# Fitting a nanobody to the helices of a DUF2513 protein

An isoleucine, a hydrophobic knob among acidic side chains, marked the centre of this largely helical site on a DUF2513 domain-containing protein from Pigmentiphaga litoralis. All structures and outcomes described here were computed, and none was tested at the bench.

Target sequence: MQRDSHTVVLLLRLLREAETSYVGTTALSEGLADIAGDDDVPEGWTQHHLEIMSDIGLVKPKHPGPVTSSTEWRLAWEGYNAVEDSGDDDEDDDTLDD

Starting nanobody (VHH): EVQLVESGGGLVQTGDSLRLSCAASGSSGRIYVMAWFRQAPGKQRELVARVDSSLTTAYADFAKVRFTISRDTAKQTVYLQMSSLRPEDTAVYYCAVVWRAGLYWGQGTQVTVSS

In silico complex, binder last:
Amino acid sequence: MQRDSHTVVLLLRLLREAETSYVGTTALSEGLADIAGDDDVPEGWTQHHLEIMSDIGLVKPKHPGPVTSSTEWRLAWEGYNAVEDSGDDDEDDDTLDD
Amino acid sequence: EVQLVESGGGLVQTGDSLRLSCAASGSSGRIYVMAWFRQAPGKQRELVARVDSSLTTAYADFAKVRFTISRDTAKQTVYLQMSSLRPEDTAVYYCAVVWRAGLYWGQGTQVTVSS
Repeated sequence: MQRDSHTVVLLLRLLREAETSYVGTTALSEGLADIAGDDDVPEGWTQHHLEIMSDIGLVKPKHPGPVTSSTEWRLAWEGYNAVEDSGDDDEDDDTLDD
Repeated sequence: EVQLVESGGGLVQTGDSLRLSCAASGSSGRIYVMAWFRQAPGKQRELVARVDSSLTTAYADFAKVRFTISRDTAKQTVYLQMSSLRPEDTAVYYCAVVWRAGLYWGQGTQVTVSS
């Protein structure tokens, strides 16, 4: 089974940090690749995780229907709560930076 | 570091009931969502039901009438009561939890419903 709790954390943070209400699957995949420092995000990896996250109530697609690489996503209520309560945002870095 | 232990699966006949349970250990904070997924041979893993920390539930359409999810927050345990089981419910059932923005999975428990 392909699942990765670290990928879920990163996607929630990318959505939290975005300047728009909705973020496309491709943009999220590019964000994951930037964090990993290379281009080896597997085909369909980001979409797979977003589908599971949507099923469990962390994110919502902009429109109902089949999920594709062009699907746009936002945080759902529990996604917002989870990323907010994960310890004061990136607490150690943000706290030390002031 | 969250460990999930599922139990309650098995071989049953059409019309039978089963109760699955999943205990989360190794977490000392809030578990925001607990859920059950299932995966039948040749199919993708699909949501069965979820329950959040406010005890609000959601169900897949196939589960709305026959299955009930519940949560014991003190025990950090989630249950799935399955009634009127049918052969198409045959699958591996996985527990999933959201803890500290991470998604964690159990090893799965097999449910087989014979005609």

Numbering was sequential along each chain and followed no antibody scheme. In the starting model, binder Val33, Ala35, Phe37, Arg50 and Val98 surrounded that isoleucine, target Ile56. CDR1 also lay against the target helix bearing Glu78, Ala82 and Asp85, while CDR3 reached target Val8. Each round altered the current lead, the best design so far.

## The CDR3 tip and the acidic helix

Round 1 introduced Ala101→Pro/Leu103→Ala in CDR3 and was predicted to be severely damaging. Binder Ala101 had rested on target Ala82, and Leu103 on target Val8, but the variant could not be placed reliably. Proline may have distorted the loop, or shortening the leucine may have removed a useful hydrophobic contact. The starting design remained the current lead.

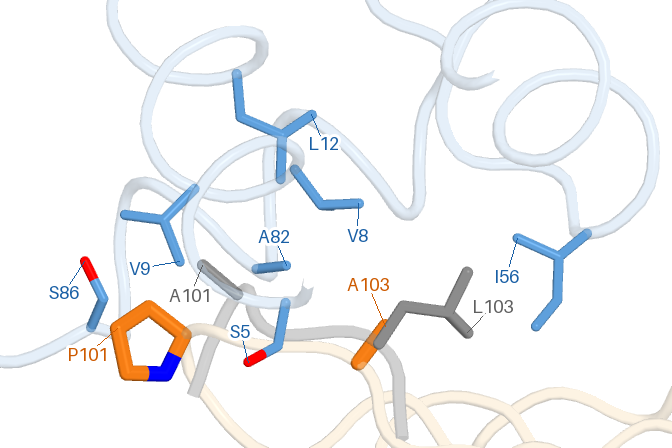
Ala101→Pro/Leu103→Ala laid onto the earlier pose, with old side chains gray, new ones orange and target residues, including Val8, Val9 and Ala82, blue. Here and below, any dashes link polar atoms that lie close in one sampled model; only those that persist from model to model count as bonds in the text.

Round 2 combined Tyr32→Asn/Ala101→Met, and predicted affinity increased. In CDR1, tyrosine had contacted target Ala82 and hydrogen-bonded to Asp85, whereas asparagine only grazed that helix. Methionine in CDR3 kept target Ala82 and also reached Val9, Leu12, Arg13, Val83 and Ser86. This round alone could not assign the credit, and both changes were carried forward.

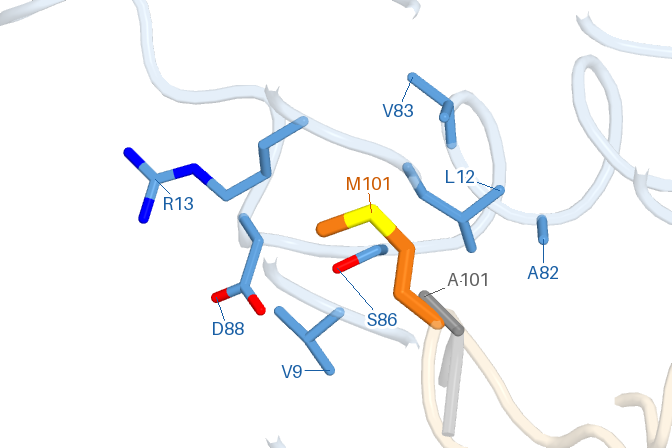
Ala101→Met among target Val9, Leu12, Arg13, Ala82, Val83 and Ser86.

Round 3, Arg30→Asp/Asp52→Arg, was expected to reduce affinity. In CDR2, the new arginine replaced a like-charge pairing with a salt bridge to target Glu78 and leaned on target Trp77. In CDR1, however, position 30 lost its salt bridge to target Asp85 and found no lasting partner. That loss plausibly outweighed the repair, and the pair was discarded.

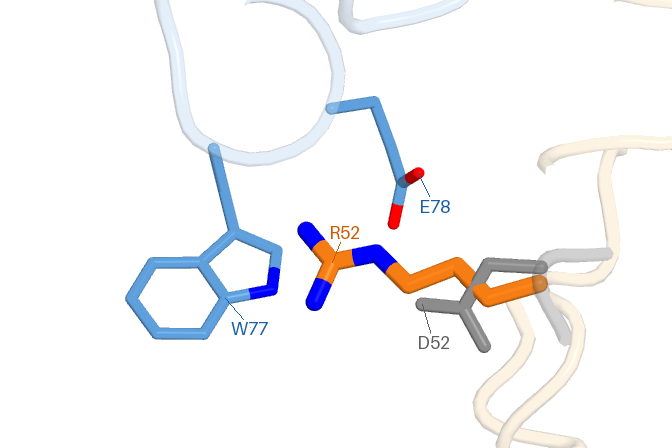
Asp52→Arg beside target Trp77 and Glu78.

In round 4, Ala35→Tyr/Arg100→Leu/Gly102→Ser brought a large predicted loss and was dropped. Binder Ala35 had sat against target Ile56, Arg100 against target Ser86, and Gly102 loosely by target Ser5 and Val9. No dependable binding mode emerged. Tyrosine may have crowded the central isoleucine, although either CDR3 change could have contributed.

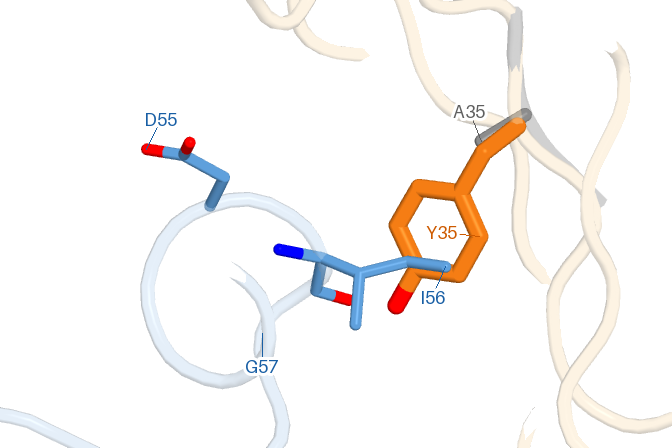
Ala35→Tyr superimposed on the earlier pose near target Asp55, Ile56 and Gly57.

Round 5 made the reversion Met101→Ala, which was predicted to stabilize the complex. Alanine gave up the long reach of methionine but still touched target Val9 and Ala82, and it formed a backbone hydrogen bond with Val9. Binder Leu103 gained a backbone hydrogen bond with target Ser5, Tyr104 settled on the same serine, and Asn32 met target Ala82. The smaller side chain apparently let CDR3 sit closer.

This became the current lead. It differed from the start only by Tyr32→Asn, which therefore seemed responsible for the predicted gain in round 2, despite the many contacts of methionine.

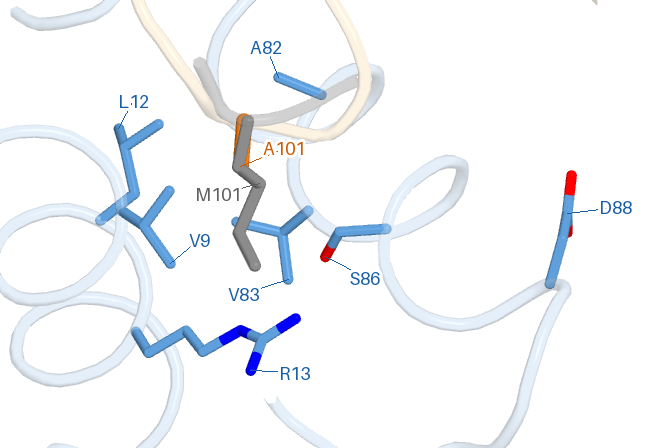
Met101→Ala facing target Val9, Leu12, Ala82 and Ser86.

## The polar rim

Round 6 tested Asp52→Ser in CDR2, and predicted affinity was essentially unchanged. Serine stayed against target Glu78 without the like charge. Elsewhere, binder Leu103 lost its backbone bond to target Ser5, and framework Trp105 lost its hydrogen bond and packing with target Asp4. These effects may have cancelled, and the change was not adopted.

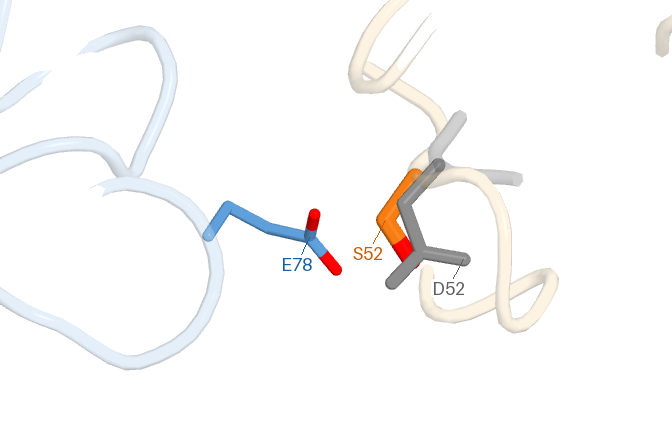
Asp52→Ser next to target Glu78.

With Arg100→Glu/Tyr104→Arg in round 7, predicted affinity decreased. Binder Arg100 had contacted target Ser86 and formed a salt bridge with Asp89, while glutamate merely brushed target Val9 and Ser86. Position 104 still lay on target Ser5, but the CDR3 backbone bonds to Ser5 and Val9 disappeared. New contacts from binder Arg30 and Ser53 did not compensate. A negative charge probably suited this acidic edge poorly, and the current lead stood.

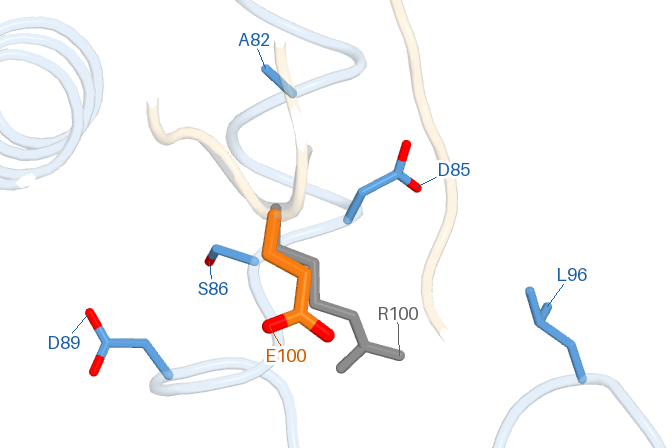
Arg100→Glu near target Asp85, Ser86 and Asp89.

Round 8 paired Asn32→Val/Asp52→Ser and was expected to enhance affinity. Valine surrendered a hydrogen bond to target Asp85 but nestled against Glu78, Asn81 and Ala82, and binder Arg30 gained a hydrogen bond to the backbone of target Asn81. Serine again removed the like charge beside target Glu78, although some CDR3 and framework contacts lapsed. Because serine alone had been neutral, valine probably supplied the benefit, by itself or in concert with it. Both changes entered the current lead.

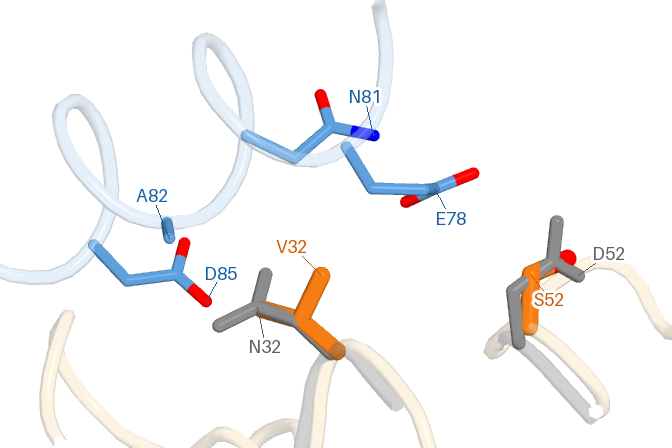
Asn32→Val/Asp52→Ser along target Glu78, Asn81, Ala82 and Asp85.

Round 9, Arg30→Ile in CDR1, was predicted to destabilize the complex and was set aside. Arginine had bonded to the backbone of target Asn81 and paired with Asp85. Isoleucine could do neither and only skimmed Asp85, and binder Ala101 also lost its backbone bond to target Val9. Consistent with round 3, this suggested that the acidic helix favored a long, positive side chain here.

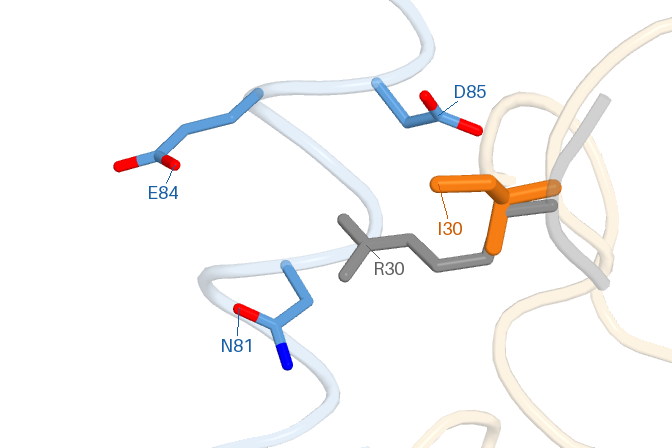
Arg30→Ile opposite target Asn81, Glu84 and Asp85.

## The Ile56 patch and its surrounding loops

In round 10, Val32→Tyr/Ala96→Glu was expected to reduce affinity sharply and was rejected. Binder Val32 had fitted against the acidic helix, and Ala96, at the base of CDR3, had lightly touched target Ile56. The variant's position on the target was uncertain. Since tyrosine had been accommodated in the starting design, a charge near the hydrophobic centre was the likelier cause, though it was not tested alone.

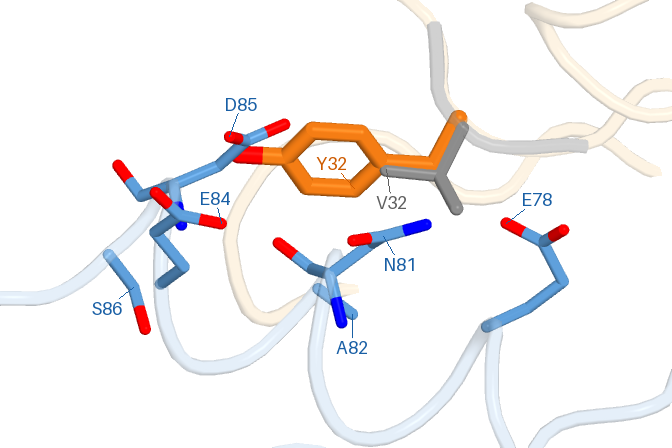
Val32→Tyr overlaid on the earlier pose beside target Glu78, Asn81, Ala82 and Asp85.

Val98→Ile, the CDR3 change of round 11, was predicted to be tolerated, with no clear gain. Isoleucine covered target Ile56 and Leu58 as valine had. Meanwhile, binder Val32 slipped off target Ala82, Phe37 left target Ile56, and Ala101 lost its backbone bond to target Val9. The extra carbon seemed to fit at some cost to other contacts, and the current lead kept valine.

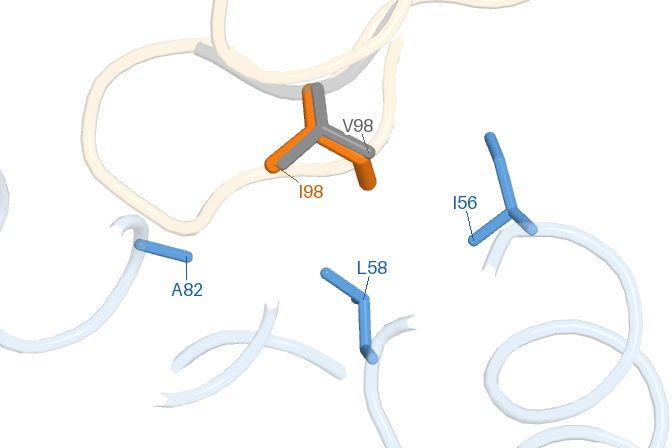
Val98→Ile with target Ile56, Leu58 and Ala82.

Round 12 tried Ala101→Lys/Gly102→Ser, and predicted affinity fell steeply. Lysine reached target Val9, Leu12, Val83 and Ser86, but it lacked alanine's backbone bond and brought a positive charge close to target Arg16. Serine, like glycine, hardly engaged the target. As with methionine, a longer reach from position 101 seemed unhelpful, here perhaps compounded by repulsion. Neither change was kept.

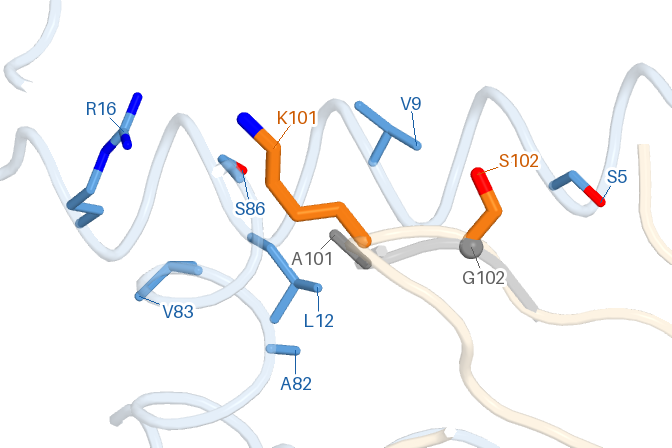
Ala101→Lys/Gly102→Ser among target Ser5, Val9, Leu12, Arg16 and Val83.

Round 13, Arg50→Glu/Val98→Phe/Arg100→Ala, was predicted to be highly damaging, and the current lead stayed. Binder Arg50 in CDR2 had hydrogen-bonded to the backbone of target Asp55 and lain across Ile56 and Gly57. Binder Val98 had covered the hydrophobic patch, while Arg100 made only glancing contacts. Without a credible model of the variant complex, repulsion from target Asp55 and crowding by phenylalanine remained conjectures.

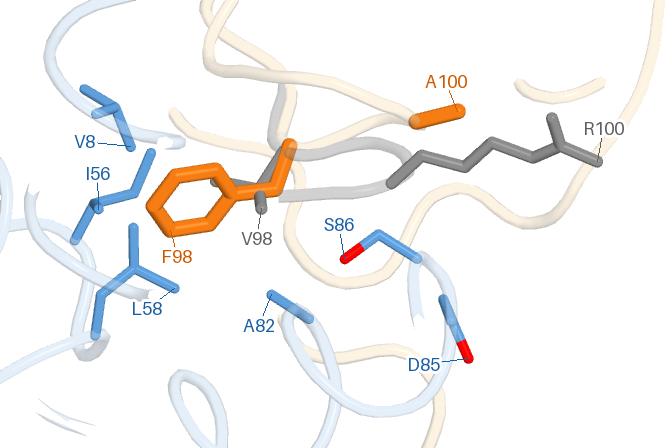
Val98→Phe/Arg100→Ala placed on the earlier pose near target Ile56, Leu58, Asp85 and Ser86.

In round 14, Gly102→Asn left predicted affinity about level. Asparagine made fuller contact with target Val9 than glycine had, but neighboring binder Ala101 lost its backbone bond to that residue. The exchange looked even, and glycine was retained.

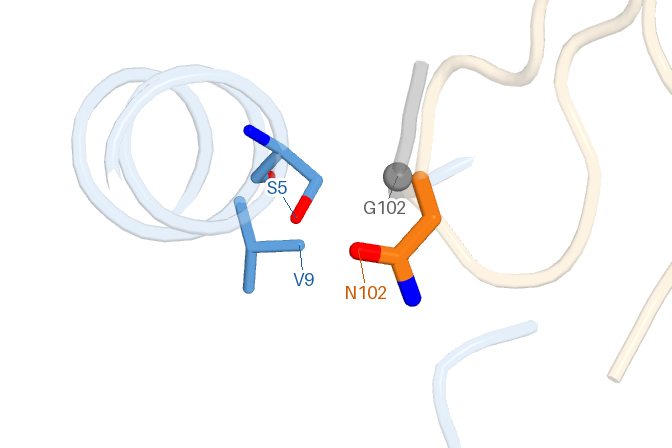
Gly102→Asn beside target Ser5 and Val9.

Round 15 combined Arg30→Lys/Val33→Arg/Gly102→Leu, for a heavy predicted loss. Binder Arg30 had held target Asn81 and Asp85, Val33 had spanned target Ile56 and Glu78, and Gly102 had lain near target Ser5 and Val9. The variant found no convincing orientation and was abandoned. A bulky charge beside the central isoleucine was one plausible cause, but the changes could not be separated.

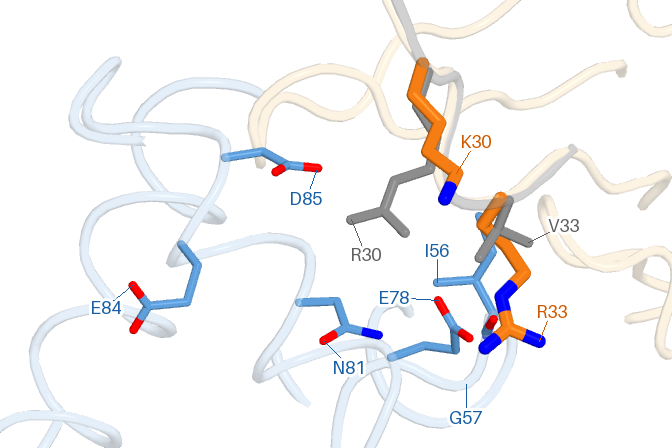
Val33→Arg/Arg30→Lys with target Ile56, Glu78, Asn81 and Asp85.

Round 16 introduced Arg50→Tyr/Val98→Ile/Tyr104→His and was predicted to be advantageous. Tyrosine gave up arginine's bond to the target backbone and lay against target Asp55 and Ile56. Isoleucine kept valine's partners, and histidine turned simple contact with target Ser5 into a hydrogen bond. Binder Ser52 gained a hydrogen bond to target Glu78, Leu103 regained its backbone bond with target Ser5, and Trp105 returned to target Asp4, while binder Val32, Ala35 and Ala101 lost some packing. Isoleucine alone had been neutral, so the benefit probably involved position 50, position 104 or both. All three changes were kept.

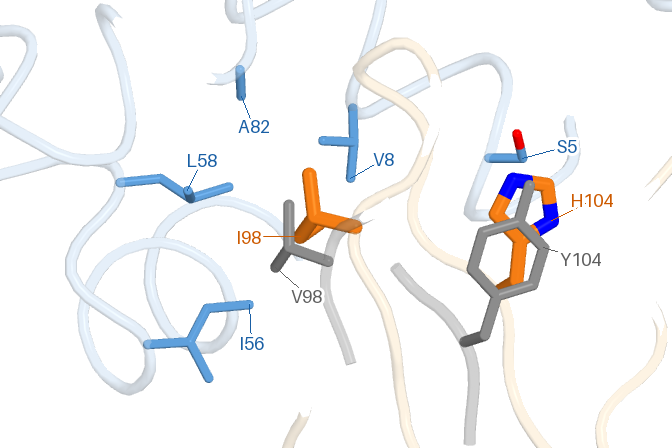
Val98→Ile/Tyr104→His near target Ser5, Val8, Ile56 and Leu58.

## The whole interface

The round 16 design was the best overall, with a large predicted gain over the start. It carried Tyr32→Val/Arg50→Tyr/Asp52→Ser/Val98→Ile/Tyr104→His.

Final nanobody: EVQLVESGGGLVQTGDSLRLSCAASGSSGRIVVMAWFRQAPGKQRELVAYVSSSLTTAYADFAKVRFTISRDTAKQTVYLQMSSLRPEDTAVYYCAVIWRAGLHWGQGTQVTVSS

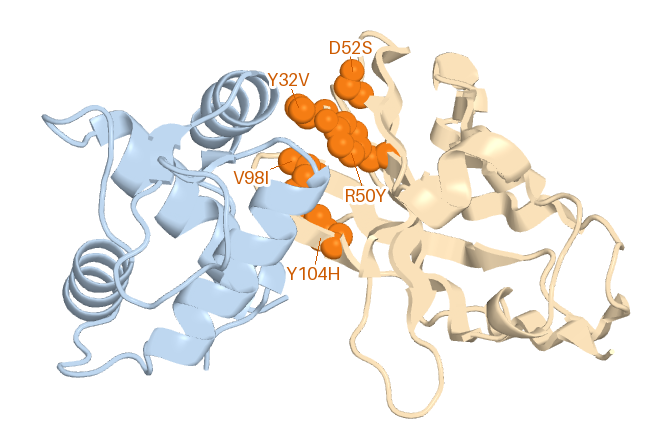
The final complex, with the target pale blue, the binder pale orange and side chains that differ from the start as orange spheres.

The predictions favored a largely hydrophobic cradle around target Ile56 and its neighbors, built from binder Val33, Phe37, Leu47, Tyr50, Trp105 and either valine or isoleucine at 98. Along the acidic helix, they preferred arginine at binder position 30 and a compact valine at 32, with Ser52 tolerated beside target Glu78 and Arg100 paired with target Asp89. In CDR3, they favored a small alanine at 101, with Leu103 and His104 hydrogen-bonding to target Ser5.

They argued against removing binder Arg30 or placing a long side chain at 101. More tentatively, because these changes came in combinations, they disfavored new charges or much added bulk at binder positions 33, 35, 96 and 98, acids at 50 or 100, and proline at 101 together with a shortened Leu103.